The surface this nanobody covers on the Toprim domain-containing protein from Nostoc edaphicum spans helices, strands and their connecting loops, with hydrophobic side chains lying among charged ones.

Target: MDEQRNILFIKRDLDGEKTGALIWSKPRQNHRTVEYDQNTSTPYGWFYLRLGGQPTDKVENVFLCSTPIDAMSAATYLISSCKGLPPTRTMLIVADDPNNLPMEFLKSFNRVVVAFNNDEQGNNAASAVLELLPQGKRLKTHNPDWSQELEAHLREEQQKLRQQDRGFSL

Starting nanobody: QVQLQESGGGLVQPGGSLRLSCAASGFVDNIFFERWYRQAPGEEREFVAFIFAGTGSTNYADSVKGRFTISRDNGKNTLYLQMNSLKPEDTAVYFCVAKGYDRTESWGQGTQVTVSS

Computed backbone of the complex, before any changes:
């Protein structure tokens, strides 16, 4: 039967043309890997997703994430936080190589949310990007990655609905 | 840390209007988004409205769409909730909430809104 299946996260340029893929392999012992597709001729391009607003709207809100899983987790966090899809067109871009970012595109926004993971590599990448991008804001998780952060966030949201008098003045 | 202070609550007749304010102080540049919640006696806390501090984009609970408007005055670091066409079921304590870029969460102490004839 099927041994192991990889998930491909397609990389595209800003015009949407395919440029490669990131390969996510199932963890053998809780280890996750992301690697380039061997058919990629260049690292140019990114995995990204868009949500909120209308599909034809210009992007007004941009997030930089470490991996495709983290981008999807952060998008889910945003939907939960907004209590629905964001009302403006929002783009989450995976910076699998933080030295390979569409800097001219990013500089066109009044704010770019730098949402790299809260680990040594992600924090170093965030510092490097923020030096080049003064309108950037570091969105830092409490947990090491966005999937763990999302799980904690959803648990906290449930607790808020159940609490009636903890920590509030009337 | 961010400190929040609500004001503007009170007693109003059905169909009336109120404007709630939420003044933010402290590390206000840390604010990522803000929300209004409300809680009626004996009820669970209910989401009312959301705003991103950066883009100003908003979302609302279905029960208040078209009647309530969330907004920010960035110069005053103040969040507002304009409540129009008020109904008795809008009676509650209203809380403002700020979520920081560092994921810290700050709550105001609440302001009472009472809608009765």
């Amino acid at each position: 039967m099927d041994e192991q299946r990889n998930i491909l996260f397609i990389k595209r340029d800003l015009d949407g043309e395919k440029t490669g893929a990131l390969i996510w392999s199932k963890p053998r012992q809780n280890h996750r890997t992301v690697e380039y597709d061997q058919n990629t001729s260049t690292p140019y391009g990114w995995f990204y997703l868009r949500l909120g607003g209308q599909p034809t709207d210009k992007v007004e809100n941009v997030f930089l994430c470490s991996t495709p899983i983290d981008a999807m987790s952060a998008a889910t966090y945003l939907i939960s936080s907004c209590k629905g899809l964001p009302p403006t067109r929002t783009m989450l871009i995976v910076a699998d190589d933080p030295n390979n970012l569409p800097m001219e595109f990013l500089k066109s926004f009044n704010r770019v949310v730098v949402a790299f993971n809260n680990d040594e590599q992600g924090n170093n990448a965030a510092s490097a990007v923020l030096e080049l991008l003064p309108q950037g804001k570091r969105l830092k998780t409490h947990n090491p990655d966005w999937s763990q952060e999302l799980e904690a966030h959803l648990r906290e949201e449930q607790q808020k609905l159940r609490q009636q008098d903890r920590g509030f003045s009337l | 840390q961010v400190q929040l202070q609500e004001s503007g609550g009170g007693l109003v007749q059905p169909g009336g209007s109120l404007r709630l304010s939420c003044a933010a102080s402290g590390f206000v540049d840390n604010i990522f988004f803000e929300r209004w919640y409300r809680q009626a006696p004996g009820e669970e806390r209910e989401f009312v409205a959301f705003i991103f501090a950066g883009t100003g984009s908003t979302n609302y609970a279905d029960s208040v769409k078209g009647r309530f408007t969330i907004s920010r005055d960035n110069g005053k670091n103040t969040l507002y909730l304009q409540m129009n066409s008020l109904k008795p079921e809008d009676t509650a304590v209203y809380f403002c909430v700020a979520k920081g870029y560092d994921r810290t969460e700050s709550w105001g102490q609440g302001t009472q809104v009472t809608v009765s004839s």

Every structure and binding outcome here is computed, not measured. Numbering runs sequentially along each chain, without an antibody scheme. Each design modifies the baseline, the best sequence so far.

Does binding rise with Phe50Val and Tyr101Trp? In the binder's CDR2 loop, Phe50 rests on target Ser81 and Cys82. In CDR3, Tyr101 lies against target Val113 and Lys137 through Leu139, hydrogen-bonds to Arg111 and pairs backbones with Lys140. No, predicted binding falls sharply. No reliable complex emerges, so contacts cannot show which replacement is responsible.

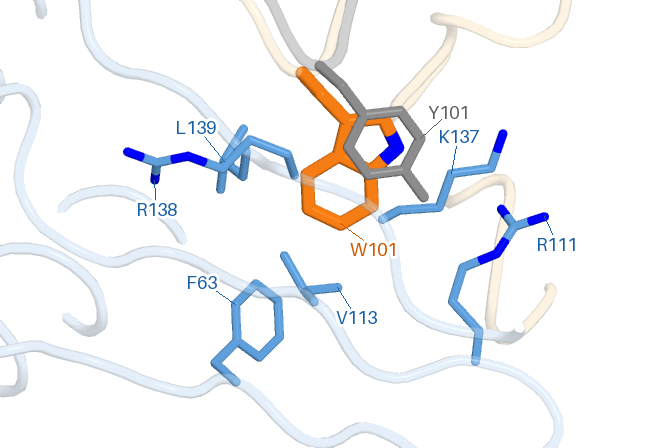
Tyr101Trp is overlaid on the baseline's pose, with the old side chain gray, the new one orange and target residues, including Arg111 and Leu139, blue. In every panel, a dashed line is a polar contact in that particular model; some don't hold up in repeat predictions, and the text doesn't count them.

Do Gly54Ala and Arg103Phe strengthen or weaken the complex? Gly54 in CDR2 grazes target Arg111, while Arg103 in CDR3 hydrogen-bonds to target Tyr77, touches His142 and forms a salt bridge with Glu149. They strengthen the modelled complex greatly, and both enter the baseline. Ala54 now leans on Arg111, and Phe103 nestles among target Tyr77, Leu139, Thr141, His142, Trp146 and Glu149. The ring's broader packing plausibly outweighs the lost salt bridge, though either replacement could drive the gain.

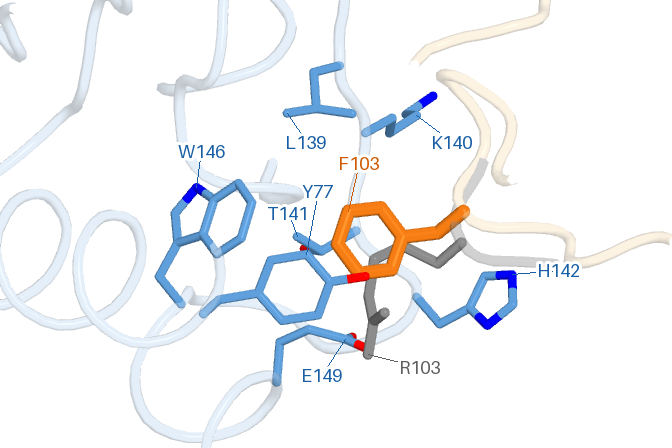
Arg103Phe is shown with target Tyr77, Leu139, His142, Trp146 and Glu149.

Do Phe33Trp and Asn59Tyr reduce affinity? Phe33 in CDR1 sits against target Tyr77 and Ser81, and Asn59 in CDR2 hydrogen-bonds to the target backbone at Cys82. Yes, predicted affinity drops steeply. Trp33 additionally reaches target Leu78, while Tyr59 meets Cys82, Lys83 and Pro87 and bonds to the Lys83 backbone. However, binder Phe50 leaves target Ser81 and binder Phe52 leaves Cys82, suggesting that the larger rings disturb their neighbours.

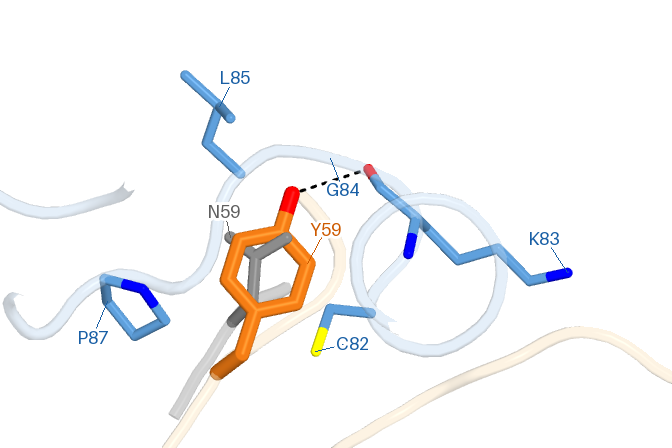
Asn59Tyr appears beside target Cys82, Lys83 and Pro87.

Does a design with Phe52Leu and Tyr101Val outperform the baseline? Phe52 in CDR2 covers target Leu78, Cys82 and Pro87, and Tyr101 retains its starting contacts around target Arg111 and Leu139. No, it is predicted to do far worse. It finds no dependable placement; perhaps these smaller hydrophobic side chains cannot fill the space the rings leave.

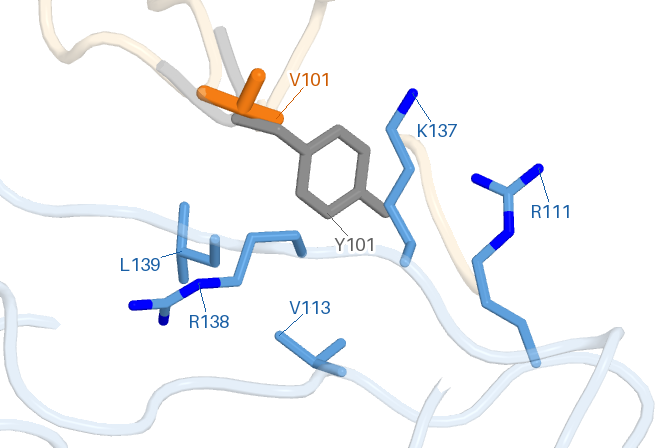
Tyr101Val is shown with target Arg111, Val113 and Leu139.

Does binding improve with Gly100Asn and Tyr101Trp? Gly100 in CDR3 only brushes target Leu139, next to the tyrosine that bonds to target Arg111. No, computed binding falls a long way. Asn100 gains nothing, while Trp101 keeps the packing and backbone pairing but lacks the Arg111 hydrogen bond. Binder Asp102 also loses its backbone bond to target His142. Extra bulk or the loss of glycine's flexibility may distort the loop.

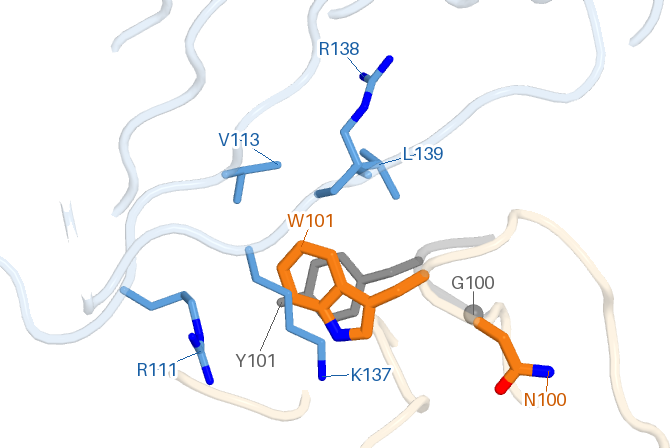
Tyr101Trp and Gly100Asn appear with target Arg111, Lys137 and Leu139.

Is the complex stronger or weaker with Lys99Arg and Phe103Lys? Lys99 in CDR3 skims target Tyr77, and Phe103 fills the site between target Tyr77 and Trp146. It is weaker in the prediction. Arg99 bonds to Tyr77 and pairs with target Glu157, but approaches the target's positively charged Lys160. Lys103 restores the Glu149 salt bridge while giving up target Leu139, Thr141 and Trp146. Charge pairing seems a poor trade for that packing.

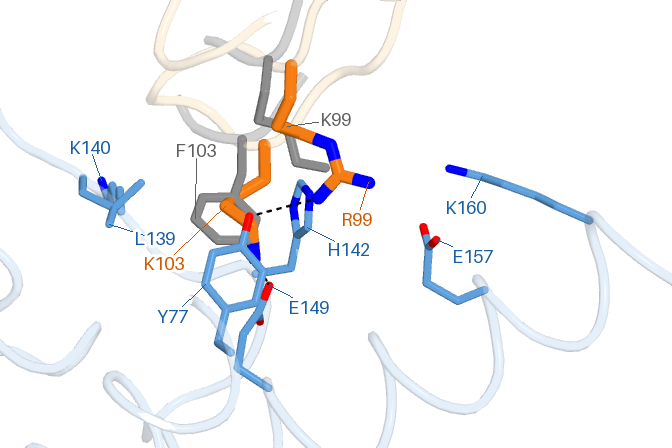
Phe103Lys and Lys99Arg are shown with target Tyr77, Glu149, Glu157 and Lys160.

Do Ser57Gly and Thr104Asn lower affinity? Ser57 in CDR2 rests on target Pro87 and Thr88, while Thr104 in CDR3 hardly reaches target His142. No, predicted affinity increases, and both replacements join the baseline. Asn104 hydrogen-bonds to His142. Gly57 makes little contact itself, but binder Phe52 now reaches target Pro86, and binder Thr55 bonds to Thr88. Removing the serine side chain may let CDR2 settle closer, although its share of the gain cannot be separated.

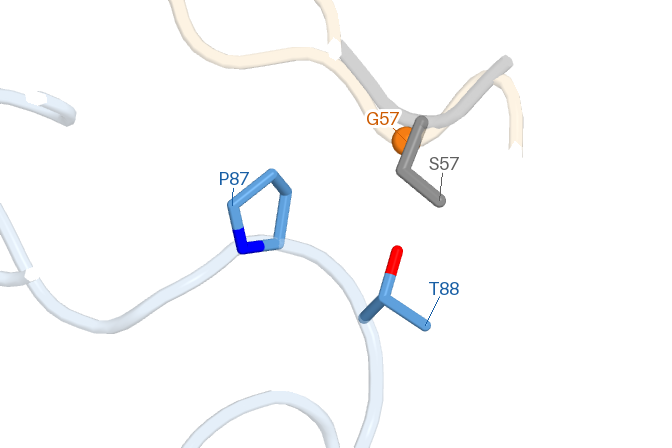
Ser57Gly appears beside target Pro87 and Thr88.

Can Phe52Leu with Tyr101Gln beat this baseline? Phe52 now spans target Leu78, Cys82 and Pro86 through Thr88, and Tyr101 still engages target Arg111, Val113, Lys137, Leu139 and Lys140. No, its modelled binding is much poorer. Leu52 makes only glancing contacts, and Gln101 keeps just Leu139 and the Lys140 backbone bond. Neither appears to reproduce a ring's broad, flat surface.

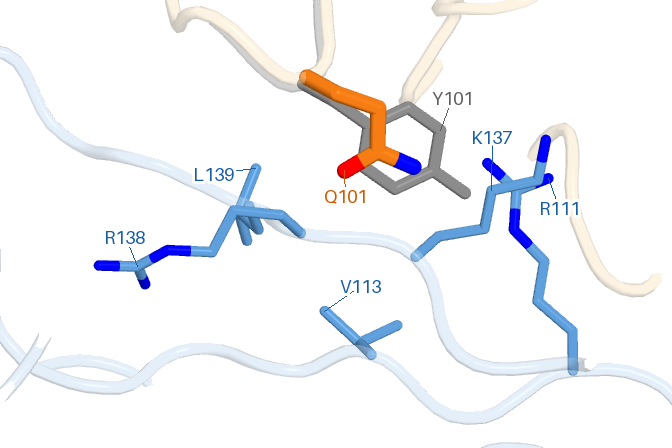
Tyr101Gln is shown with target Arg111, Val113, Lys137 and Leu139.

Does binding rise after Phe52Asn and Phe103Asp? These binder rings occupy separate patches, around target Pro87 and Trp146 respectively. No, predicted binding falls heavily. The nanobody shifts, with Asn52 just brushing target Leu78 and Asp103 holding only His142, through packing and a hydrogen bond. Short polar side chains probably leave both hydrophobic patches poorly covered.

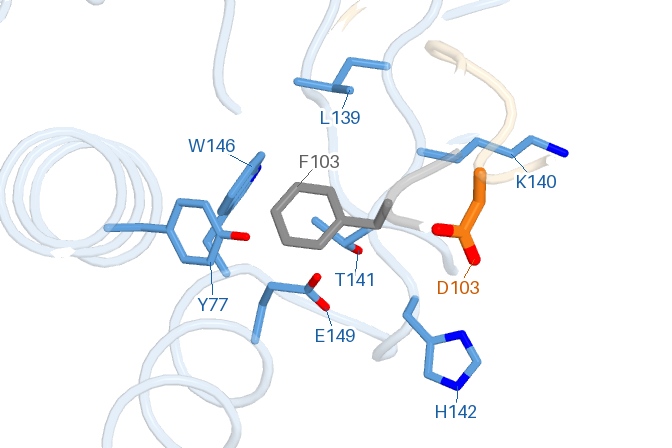
Phe103Asp appears with target Tyr77, His142, Trp146 and Glu149.

Do Phe33Trp and Phe52Leu tighten or loosen the complex? Phe33 lies on the target helix at Tyr77 and Ser81, and Phe52 bridges that helix and the following loop. They loosen the computed complex. Trp33 trades its packing for a hydrogen bond to Tyr77, and Leu52 nearly leaves the surface. Binder Arg35 gains a bond to the Ser81 backbone, apparently too little to compensate.

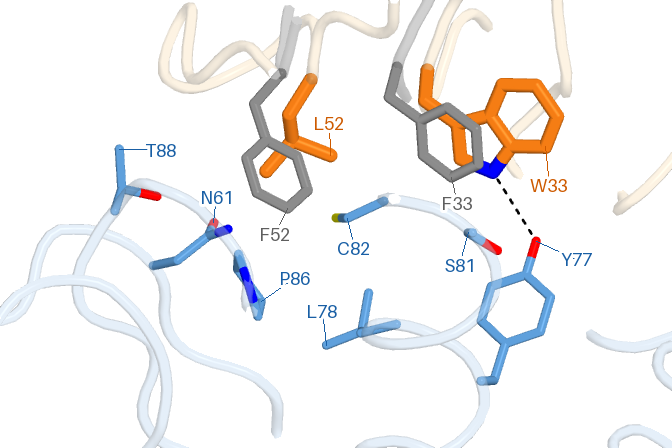
Phe52Leu and Phe33Trp are shown with target Tyr77, Leu78, Ser81 and Cys82.

Do Phe33His and Gly57Ala cost affinity? Phe33 contacts target Tyr77 and Ser81, while Gly57 sits lightly by target Pro87 and Thr88. Yes, affinity is expected to decrease. His33 hydrogen-bonds to Tyr77 but loses the packing. Ala57 presses on Pro87 and Thr88, while binder Phe50 and Phe52 lose target Pro87 and Pro86 respectively. As with serine, even a small side chain here may hold CDR2 away.

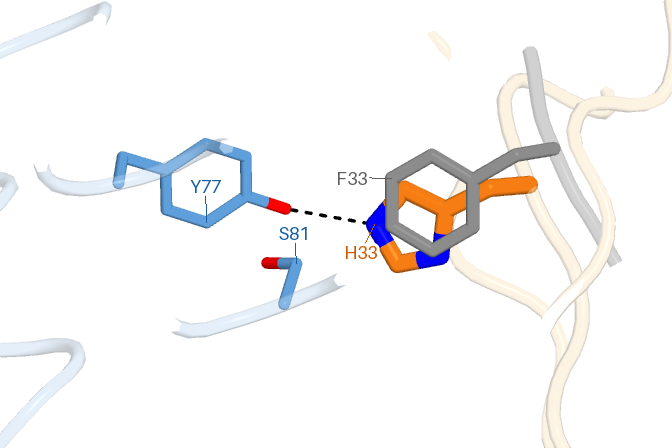
Phe33His appears beside target Tyr77 and Ser81.

Does the design carrying Thr58Lys and Lys99Glu bind better than the baseline? Thr58 in CDR2 and Lys99 are peripheral, grazing target Pro87 and Tyr77 respectively. No, it is predicted to bind far worse. Lys58 stays peripheral and Glu99 bonds to Tyr77, while binder Phe32 and Phe33 lose target Leu78 and Tyr77, and binder Thr55 loses its hydrogen bond. These changes do not readily explain so large a drop.

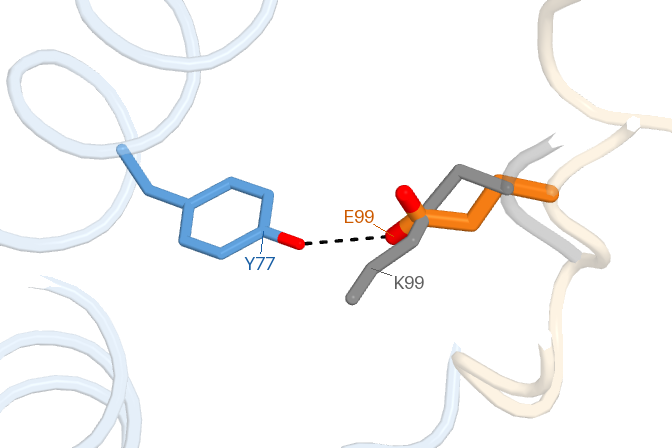
Lys99Glu is shown with target Tyr77.

Does binding increase with Phe52Ile and Gly100Val? Phe52 covers the target patch around Cys82 and Pro87, and Gly100 scarcely meets target Leu139. No, modelled binding declines sharply, with no trustworthy structure to inspect. Both new side chains branch close to the backbone, which might suit neither a flat ring's site nor a glycine's conformation.

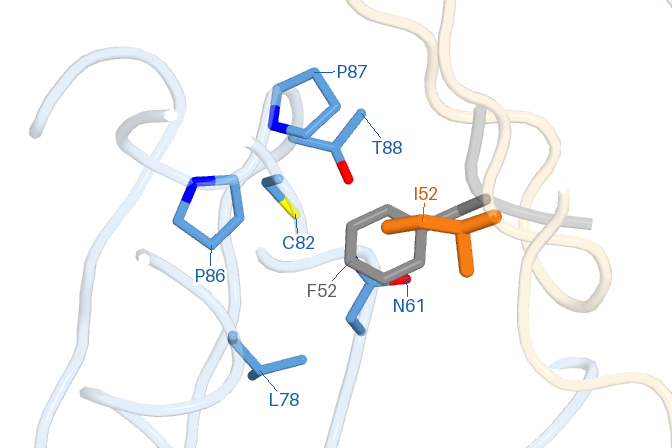
Phe52Ile appears with target Leu78, Cys82, Pro86 and Pro87.

Do Phe33Met and Tyr101Phe strengthen or weaken the interaction? Phe33 rests against target Tyr77 and Ser81, and Tyr101 offers its hydroxyl to target Arg111. They weaken the predicted interaction. Both new residues retain the packing partners, but the Arg111 bond disappears, and binder Phe32 and Thr55 let go of target Leu78 and Thr88. The hydroxyl may matter, though methionine's flexibility could also contribute.

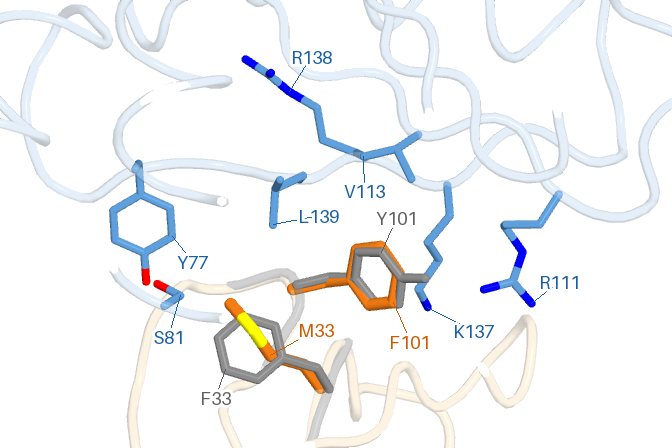
Tyr101Phe and Phe33Met are shown with target Tyr77, Ser81, Arg111 and Leu139.

Does pairing Phe50Glu with Tyr101Ala outdo the baseline? Phe50 lies on target Ser81, Cys82 and Pro87, while Tyr101 stretches across target Arg111, Val113, Lys137 and Leu139. No, computed binding is far poorer, and the nanobody's position is uncertain. Putting a charge on a largely nonpolar patch and cutting tyrosine back to a methyl group are both plausible causes.

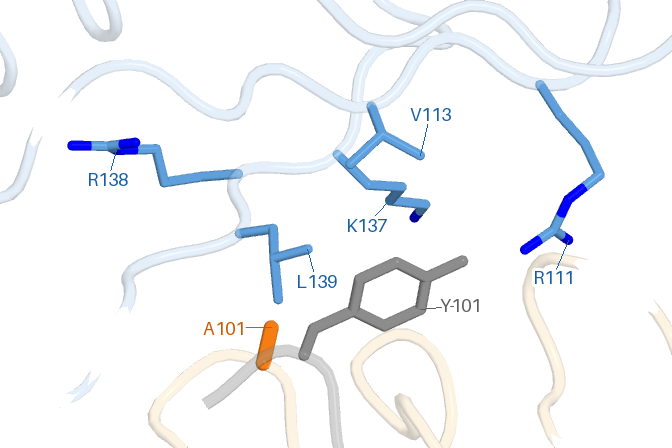
Tyr101Ala appears with target Arg111, Val113, Lys137 and Leu139.

The best design overall carries Gly54Ala, Ser57Gly, Arg103Phe and Thr104Asn. It is predicted to bind far better than the start, with a confidently modelled interface.

Final nanobody: QVQLQESGGGLVQPGGSLRLSCAASGFVDNIFFERWYRQAPGEEREFVAFIFAATGGTNYADSVKGRFTISRDNGKNTLYLQMNSLKPEDTAVYFCVAKGYDFNESWGQGTQVTVSS

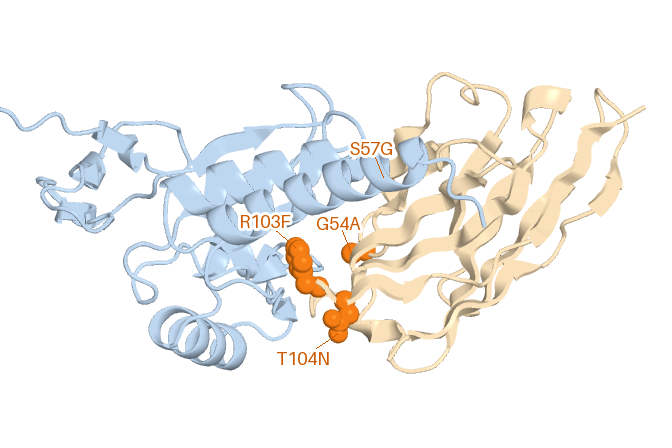
The final complex shows the target in pale blue and the binder in pale orange, with side chains that differ from the start as orange spheres.

Against this target, the predictions favor aromatic packing edged by hydrogen bonds, though paired replacements make each position's preference an inference. In CDR3, they favor Phe103 between target Tyr77 and Trp146, Tyr101 lying on Leu139 and bonding to Arg111, and Asn104 bonding to target His142. In the other loops, they favor phenylalanines at binder positions 33, 50 and 52, covering the target helix and loop from Tyr77 to Thr88, with small residues nearby: alanine at 54 and glycine at 57. They disfavor shrinking these rings, making them polar or charged, or enlarging 33 or 101 to tryptophan. Above all, they argue against buying a new hydrogen bond or salt bridge at the expense of aromatic packing.